The surface of the anti-sigma factor antagonist covered by this antibody Fv is mostly helical, with hydrophobic side chains lying among polar and charged ones and loops at the margins.

Target sequence: MNAGIGQTWRSKTTVRNRTAVVTLFGELDIAGAGELRDVLHAAIARATQVQVDMARVTFIDSTVLTTFVNAHHRAADASVSFAVVNPAGHVRRVLTMTGILSLLTSPEDDD

Starting Fv: VH: QVQLVQSGAEVKKPGSSVKVSCKASGGTLNTIIYHWVRQAPGQGLEWIGRIWLVFGIANYNQKFKGRATITADKSTSTAYMELSSLRSEDTAVYYCARGILGRGESSTYWGQGTLVTVSS VL: QIQLTQSPSSLSASVGDRVTITCSASSSIILLYWYQQKPGKAPKAWIYYASNLMSGVPSRFSGSGSGTDYTLTISSLQPEDFATYYCQQVGDKDVTFGGGTKVEIK

The structures and binding effects here are computational predictions that experiments would still have to confirm. Residues are numbered sequentially along each chain. Each candidate was made from and compared with the baseline, the best design up to that point.

## Candidate 1: heavy-chain R50G+S106N

Heavy-chain Arg50 in CDR-H2 hydrogen-bonded to the backbone of target Met97, a residue that heavy-chain Ser106 only grazed. The binder with R50G+S106N was a weaker predicted hit than the baseline. No reliable pose emerged. Losing the hydrogen bond may have mattered, but the edits were not separated.

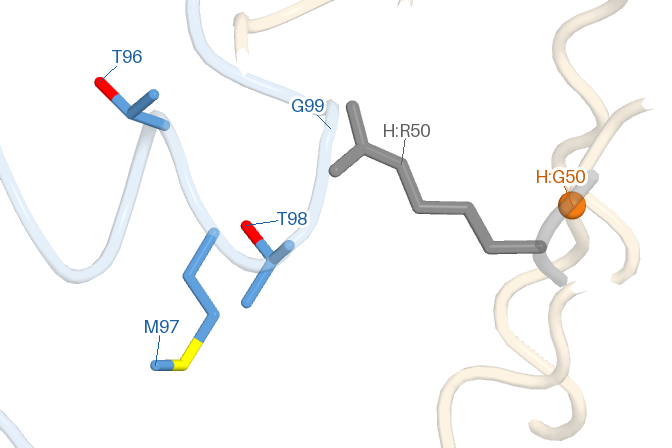
Heavy-chain R50G near target Thr96 to Gly99, with the old side chain gray, the new one orange and target residues blue. Only one of the repeated predictions is pictured each time, with dashes for its possible hydrogen bonds; the discussion ignores those that don't recur across predictions.

## Candidate 2: light-chain G91L

Light-chain Gly91 in CDR-L3 brushed target Thr96. Predicted binding after G91L was weaker. The complex could not be modelled confidently, so crowding by leucine is only a possible explanation.

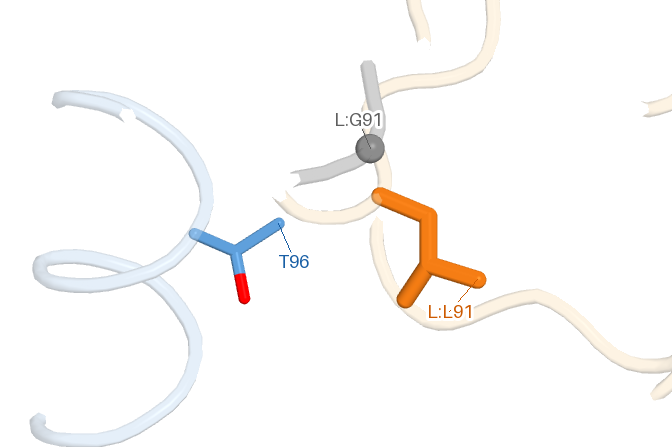
Light-chain G91L beside target Thr96.

## Candidate 3: heavy-chain R50M

Methionine replaced heavy-chain Arg50, the hydrogen-bond partner of the target Met97 backbone. Introducing R50M decreased the computed affinity and left the pose uncertain. Methionine is long but cannot donate that bond, suggesting that reach alone was insufficient.

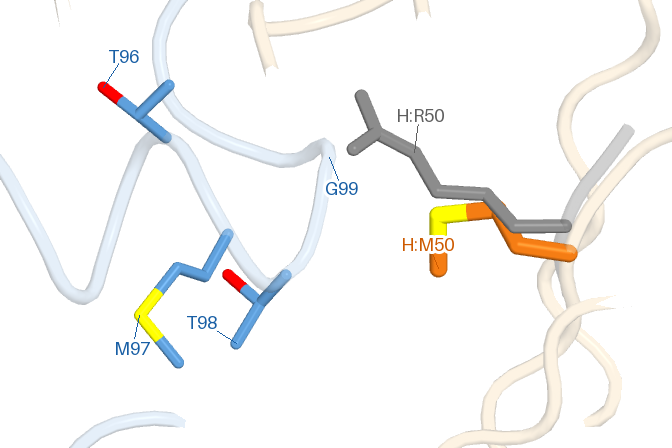
Heavy-chain R50M near target Thr96 to Gly99.

## Candidate 4: heavy-chain R50N

The same arginine, bonded to the target Met97 backbone, became asparagine. R50N greatly reduced predicted engagement, with no dependable pose. Asparagine can donate hydrogen bonds but was probably too short, though that does not explain the size of the loss.

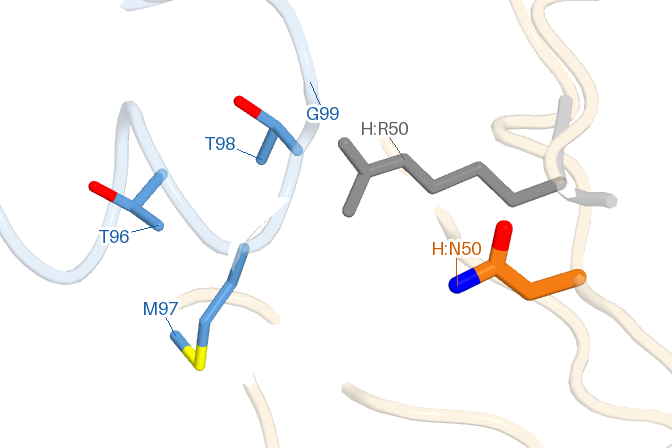
Heavy-chain R50N near target Thr96 to Gly99.

## Candidate 5: heavy-chain I33Q

Heavy-chain Ile33 in CDR-H1 rested against target Thr98. The I33Q variant was a weaker predicted binder. Its placement was unresolved, but a flexible polar amide may have been a poor substitute for compact hydrophobic packing.

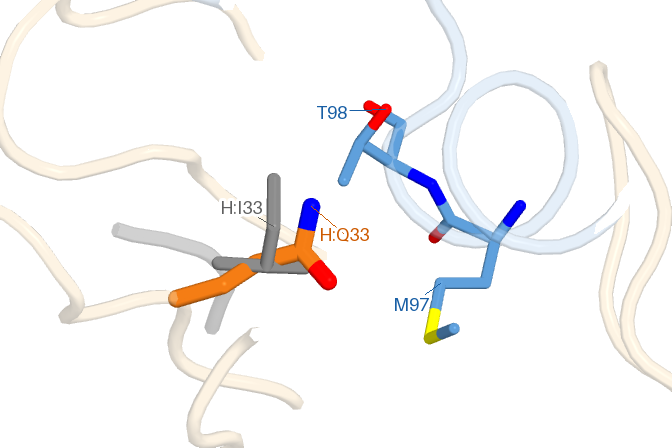
Heavy-chain I33Q beside target Met97 and Thr98.

## Candidate 6: light-chain D92M

Light-chain Asp92 in CDR-L3 lay against target Gly99 and Leu101, hydrogen-bonding to the target backbone at Leu101 and Ser102 and to the Ser102 side chain. Computed binding after D92M was weaker. There was no trustworthy pose, but methionine presumably could not replace the carboxylate's bonds.

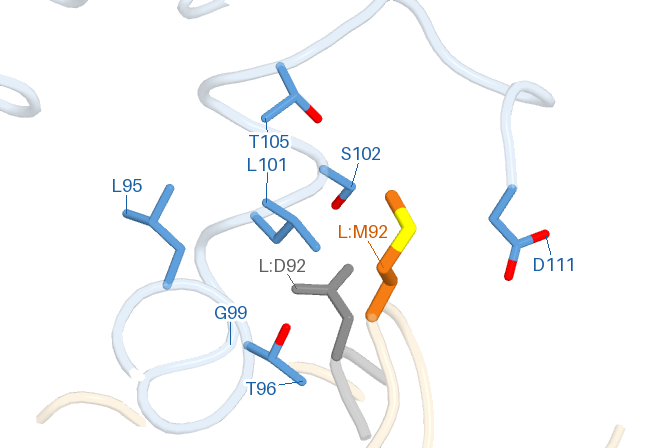
Light-chain D92M with target residues including Gly99, Leu101 and Ser102.

## Candidate 7: heavy-chain G104Q

Heavy-chain Gly104 in CDR-H3 had no persistent target contact. Introducing G104Q left predicted affinity about the same. Glutamine found no steady partner either, and the edit was not kept.

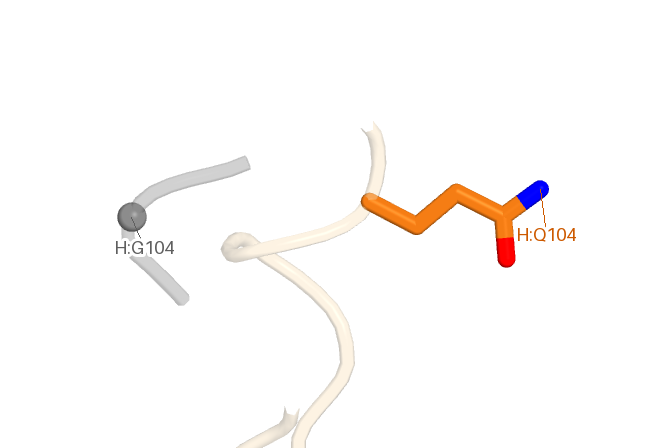
Heavy-chain G104Q, with the old binder laid onto the new pose and no target residue close enough to draw.

## Candidate 8: light-chain L31D+Y49F

Light-chain Leu31 touched target Arg93, Thr96 and Met97, while light-chain Tyr49 also leaned on that arginine. Together, L31D+Y49F reduced modelled engagement and gave no clear pose. Putting a charge where leucine had packed may have been costly, although the lost tyrosine hydroxyl could also have contributed.

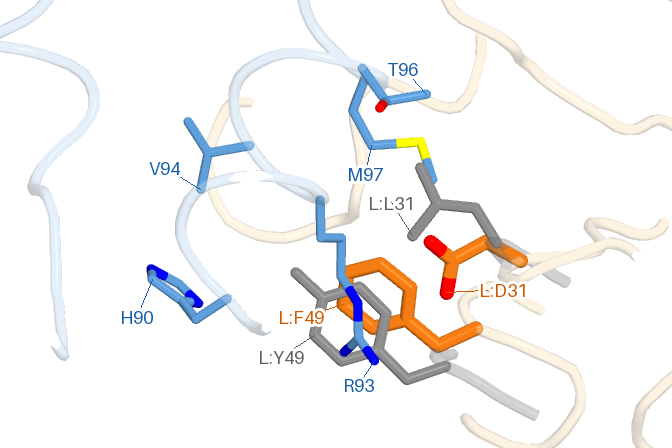
Light-chain L31D+Y49F near target His90, Arg93, Val94, Thr96 and Met97.

## Candidate 9: heavy-chain F55L

Heavy-chain Phe55 in CDR-H2 sat on target Thr66 and Val69, about a helical turn apart. The binder with F55L was a stronger predicted hit and became the baseline. Leucine kept both contacts, although light-chain Leu31 lost its packing against target Met97. A smaller aliphatic side chain probably fitted this helix face better than a ring.

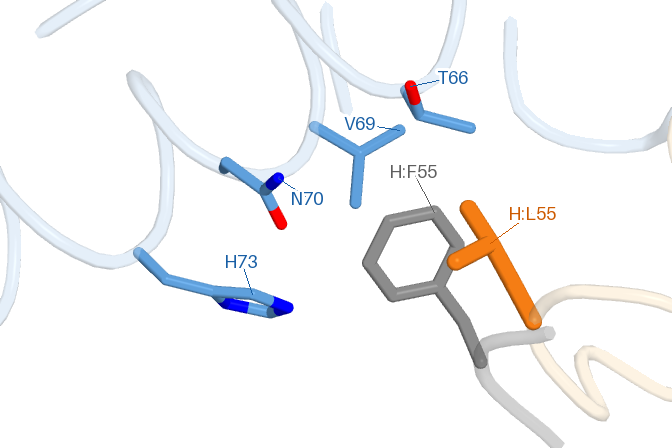
Heavy-chain F55L near target Thr66, Val69, Asn70 and His73.

## Candidate 10: light-chain V90I

In this baseline, light-chain Val90 only skimmed target Thr96 and Met97. Expected binding after V90I was essentially unchanged, so valine stayed. Isoleucine's extra carbon left those contacts just as marginal, and heavy-chain Leu101 lost its packing against target Ser62.

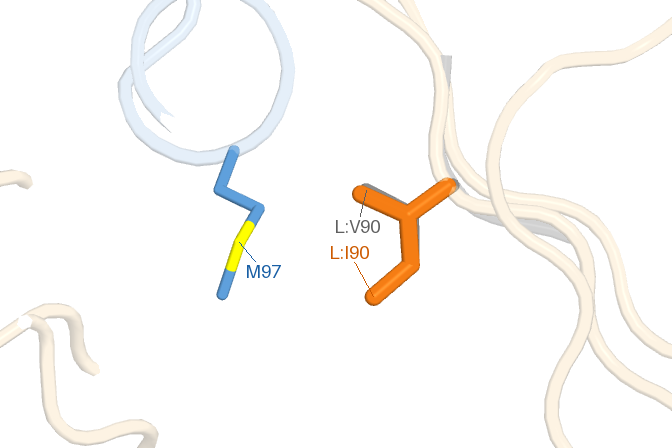
Light-chain V90I beside target Met97.

## Candidate 11: heavy-chain W52L

Heavy-chain Trp52 in CDR-H2 spanned target Leu65, Thr98 and Ile100. Introducing W52L greatly increased predicted affinity, and it joined F55L in the baseline. Leucine retained only the Thr98 contact, while heavy-chain Leu101 traded target Ser62 and Thr98 for Val94. The contacts alone do not explain so large a gain; perhaps removing the bulky indole let the loops settle more comfortably.

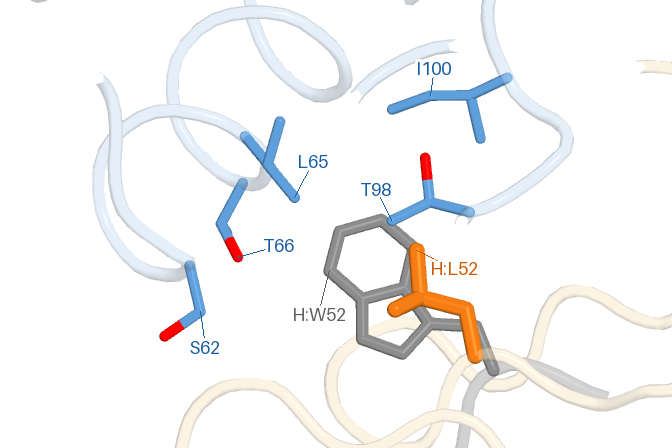
Heavy-chain W52L among target Ser62, Leu65, Thr66, Thr98 and Ile100.

## Candidate 12: heavy-chain I33T+R103N

Heavy-chain Ile33 now touched target Met97 and Thr98, and heavy-chain Arg103 formed a salt bridge with target Glu27 while lying against Phe59. I33T+R103N reduced predicted engagement. Threonine kept only Thr98, and asparagine had no stable contact. Heavy-chain Ile32 picked up target Thr98, while heavy-chain Leu101 lost target Met97. The broken salt bridge, the thinner packing or both could have been responsible.

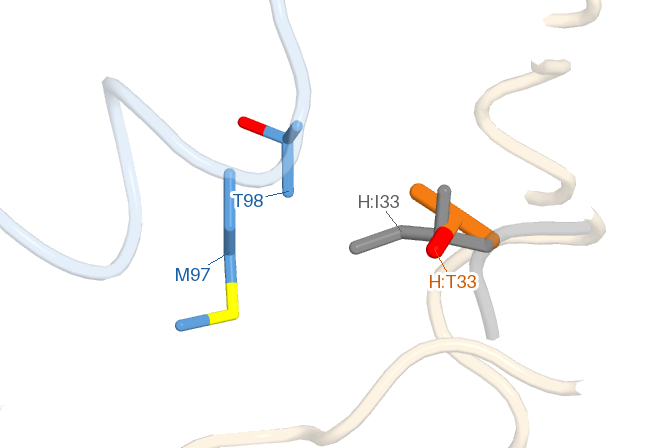
Heavy-chain I33T beside target Met97 and Thr98.

## Candidate 13: light-chain D92T

Light-chain Asp92 nestled against target Gly99, Leu101 and Ser102, hydrogen-bonding to the backbone from Ile100 to Ser102 and to the serine side chain. The D92T variant was a far weaker predicted hit. Threonine held only target Leu101, through packing and a backbone bond, and light-chain Tyr33 gained contact with target Met97. A lone hydroxyl apparently could not stand in for a carboxylate gathering neighbouring donors.

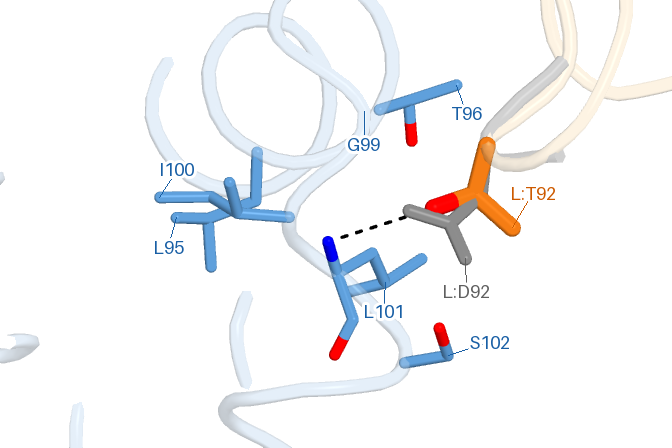
Light-chain D92T near target Leu95, Thr96 and Gly99 to Ser102.

## Candidate 14: heavy-chain L55Y

Heavy-chain Leu55 covered target Thr66 and Val69. Modelled binding after L55Y was much weaker. Tyrosine kept both contacts and even added hydrogen bonds to the Thr66 backbone and side chain. As with phenylalanine, ring bulk may have been the problem, perhaps compounded by the cost of stripping water from the hydroxyl.

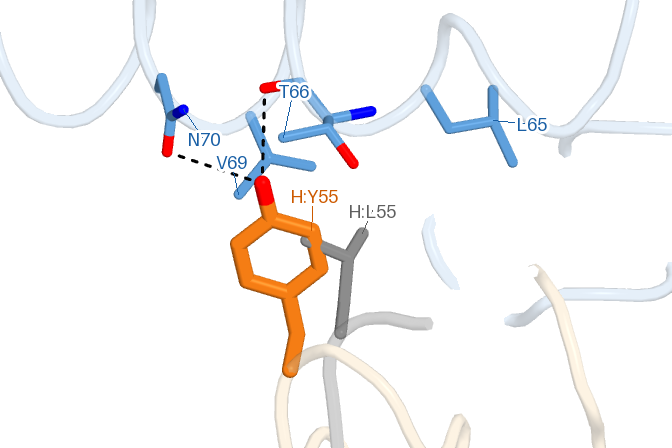
Heavy-chain L55Y near target Leu65, Thr66, Val69 and Asn70.

## Candidate 15: heavy-chain G99T + light-chain I30E

Heavy-chain Gly99 had no consistent target contact, and light-chain Ile30 in CDR-L1 lay along target Arg92. Introducing G99T+I30E increased computed affinity, and both edits entered the baseline. Glutamate kept the Arg92 packing and added a salt bridge, while threonine just reached target Met97. Heavy-chain Leu52 also gained target Ile100, and light-chain Tyr33 gained target Met97. The charge pair plausibly helped, but neither edit was tested alone.

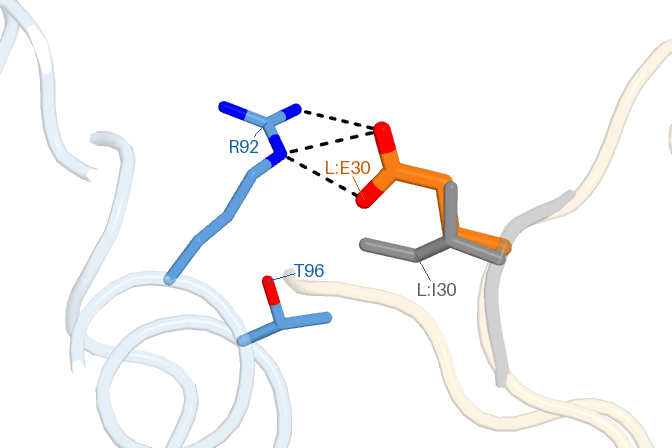
Light-chain I30E beside target Arg92 and Thr96.

## Candidate 16: heavy-chain A58T

Heavy-chain Ala58 made no lasting contact with the target. Predicted engagement with A58T was comparable to the baseline, which was retained. Threonine likewise found no partner, and heavy-chain Leu52 lost target Ile100 at little apparent cost.

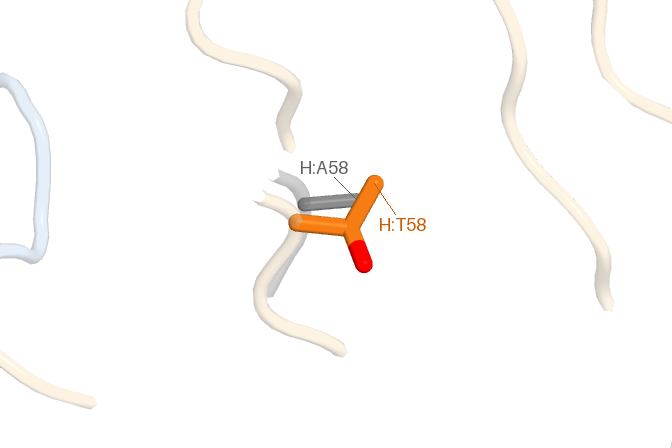
Heavy-chain A58T, with no target residue near enough to draw.

## Candidate 17: heavy-chain L29F

Heavy-chain Leu29 touched target Ile30 and hydrogen-bonded through its backbone to both the backbone and side chain of target Ser62. The binder with L29F was a comparable predicted hit and was not carried forward. Only the bond to the serine side chain survived, while the heavy-chain Arg103 backbone gained one to target His90, possibly offsetting the losses.

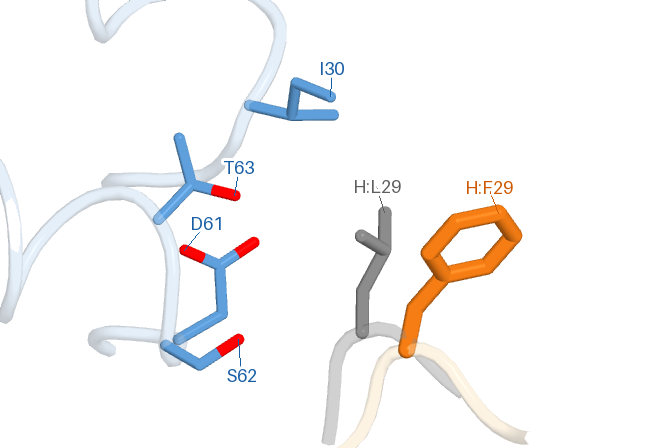
Heavy-chain L29F near target Ile30, Asp61, Ser62 and Thr63.

## The resulting design and the target's preferences

The best design was candidate 15, carrying heavy-chain W52L+F55L+G99T and light-chain I30E. Its predicted binding was far stronger than the starting Fv's, and its interface was modelled with confidence.

Final Fv: VH: QVQLVQSGAEVKKPGSSVKVSCKASGGTLNTIIYHWVRQAPGQGLEWIGRILLVLGIANYNQKFKGRATITADKSTSTAYMELSSLRSEDTAVYYCARTILGRGESSTYWGQGTLVTVSS VL: QIQLTQSPSSLSASVGDRVTITCSASSSIELLYWYQQKPGKAPKAWIYYASNLMSGVPSRFSGSGSGTDYTLTISSLQPEDFATYYCQQVGDKDVTFGGGTKVEIK

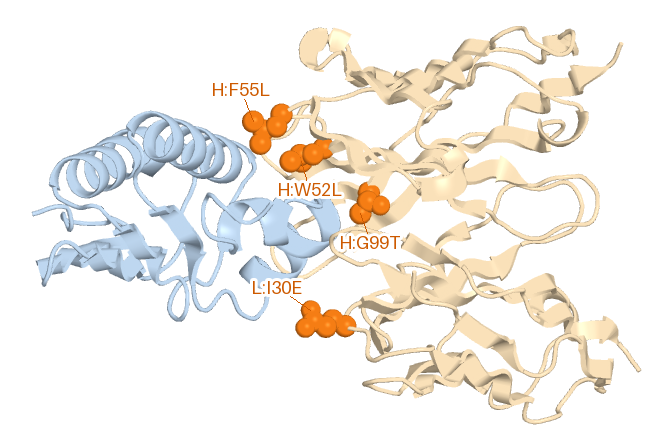
The whole final complex, with the target pale blue, the binder pale orange and side chains that differ from the start as orange spheres.

The predictions favor hydrophobic cover around target Met97 and Thr98, supplied by heavy-chain Ile33, Leu52 and Leu101 and light-chain Leu31, Tyr33 and Val90. They prefer leucine to the aromatics tried at heavy-chain 52 and at heavy-chain 55, which faces target Thr66 and Val69.

They also favor polar anchors on the target backbone: heavy-chain Arg50 at target Thr96 and Met97, and light-chain Asp92 at target Ile100 to Ser102. Salt bridges from heavy-chain Arg103 to target Glu27 and from light-chain Glu30 to target Arg92 look useful too, though both were probed only in paired edits.

On this modelled evidence, a binder should avoid replacing either anchor, putting polar residues at heavy-chain 33, or placing a side chain as large as leucine at light-chain 91. An extra hydrogen bond is unlikely to rescue a side chain that fits poorly.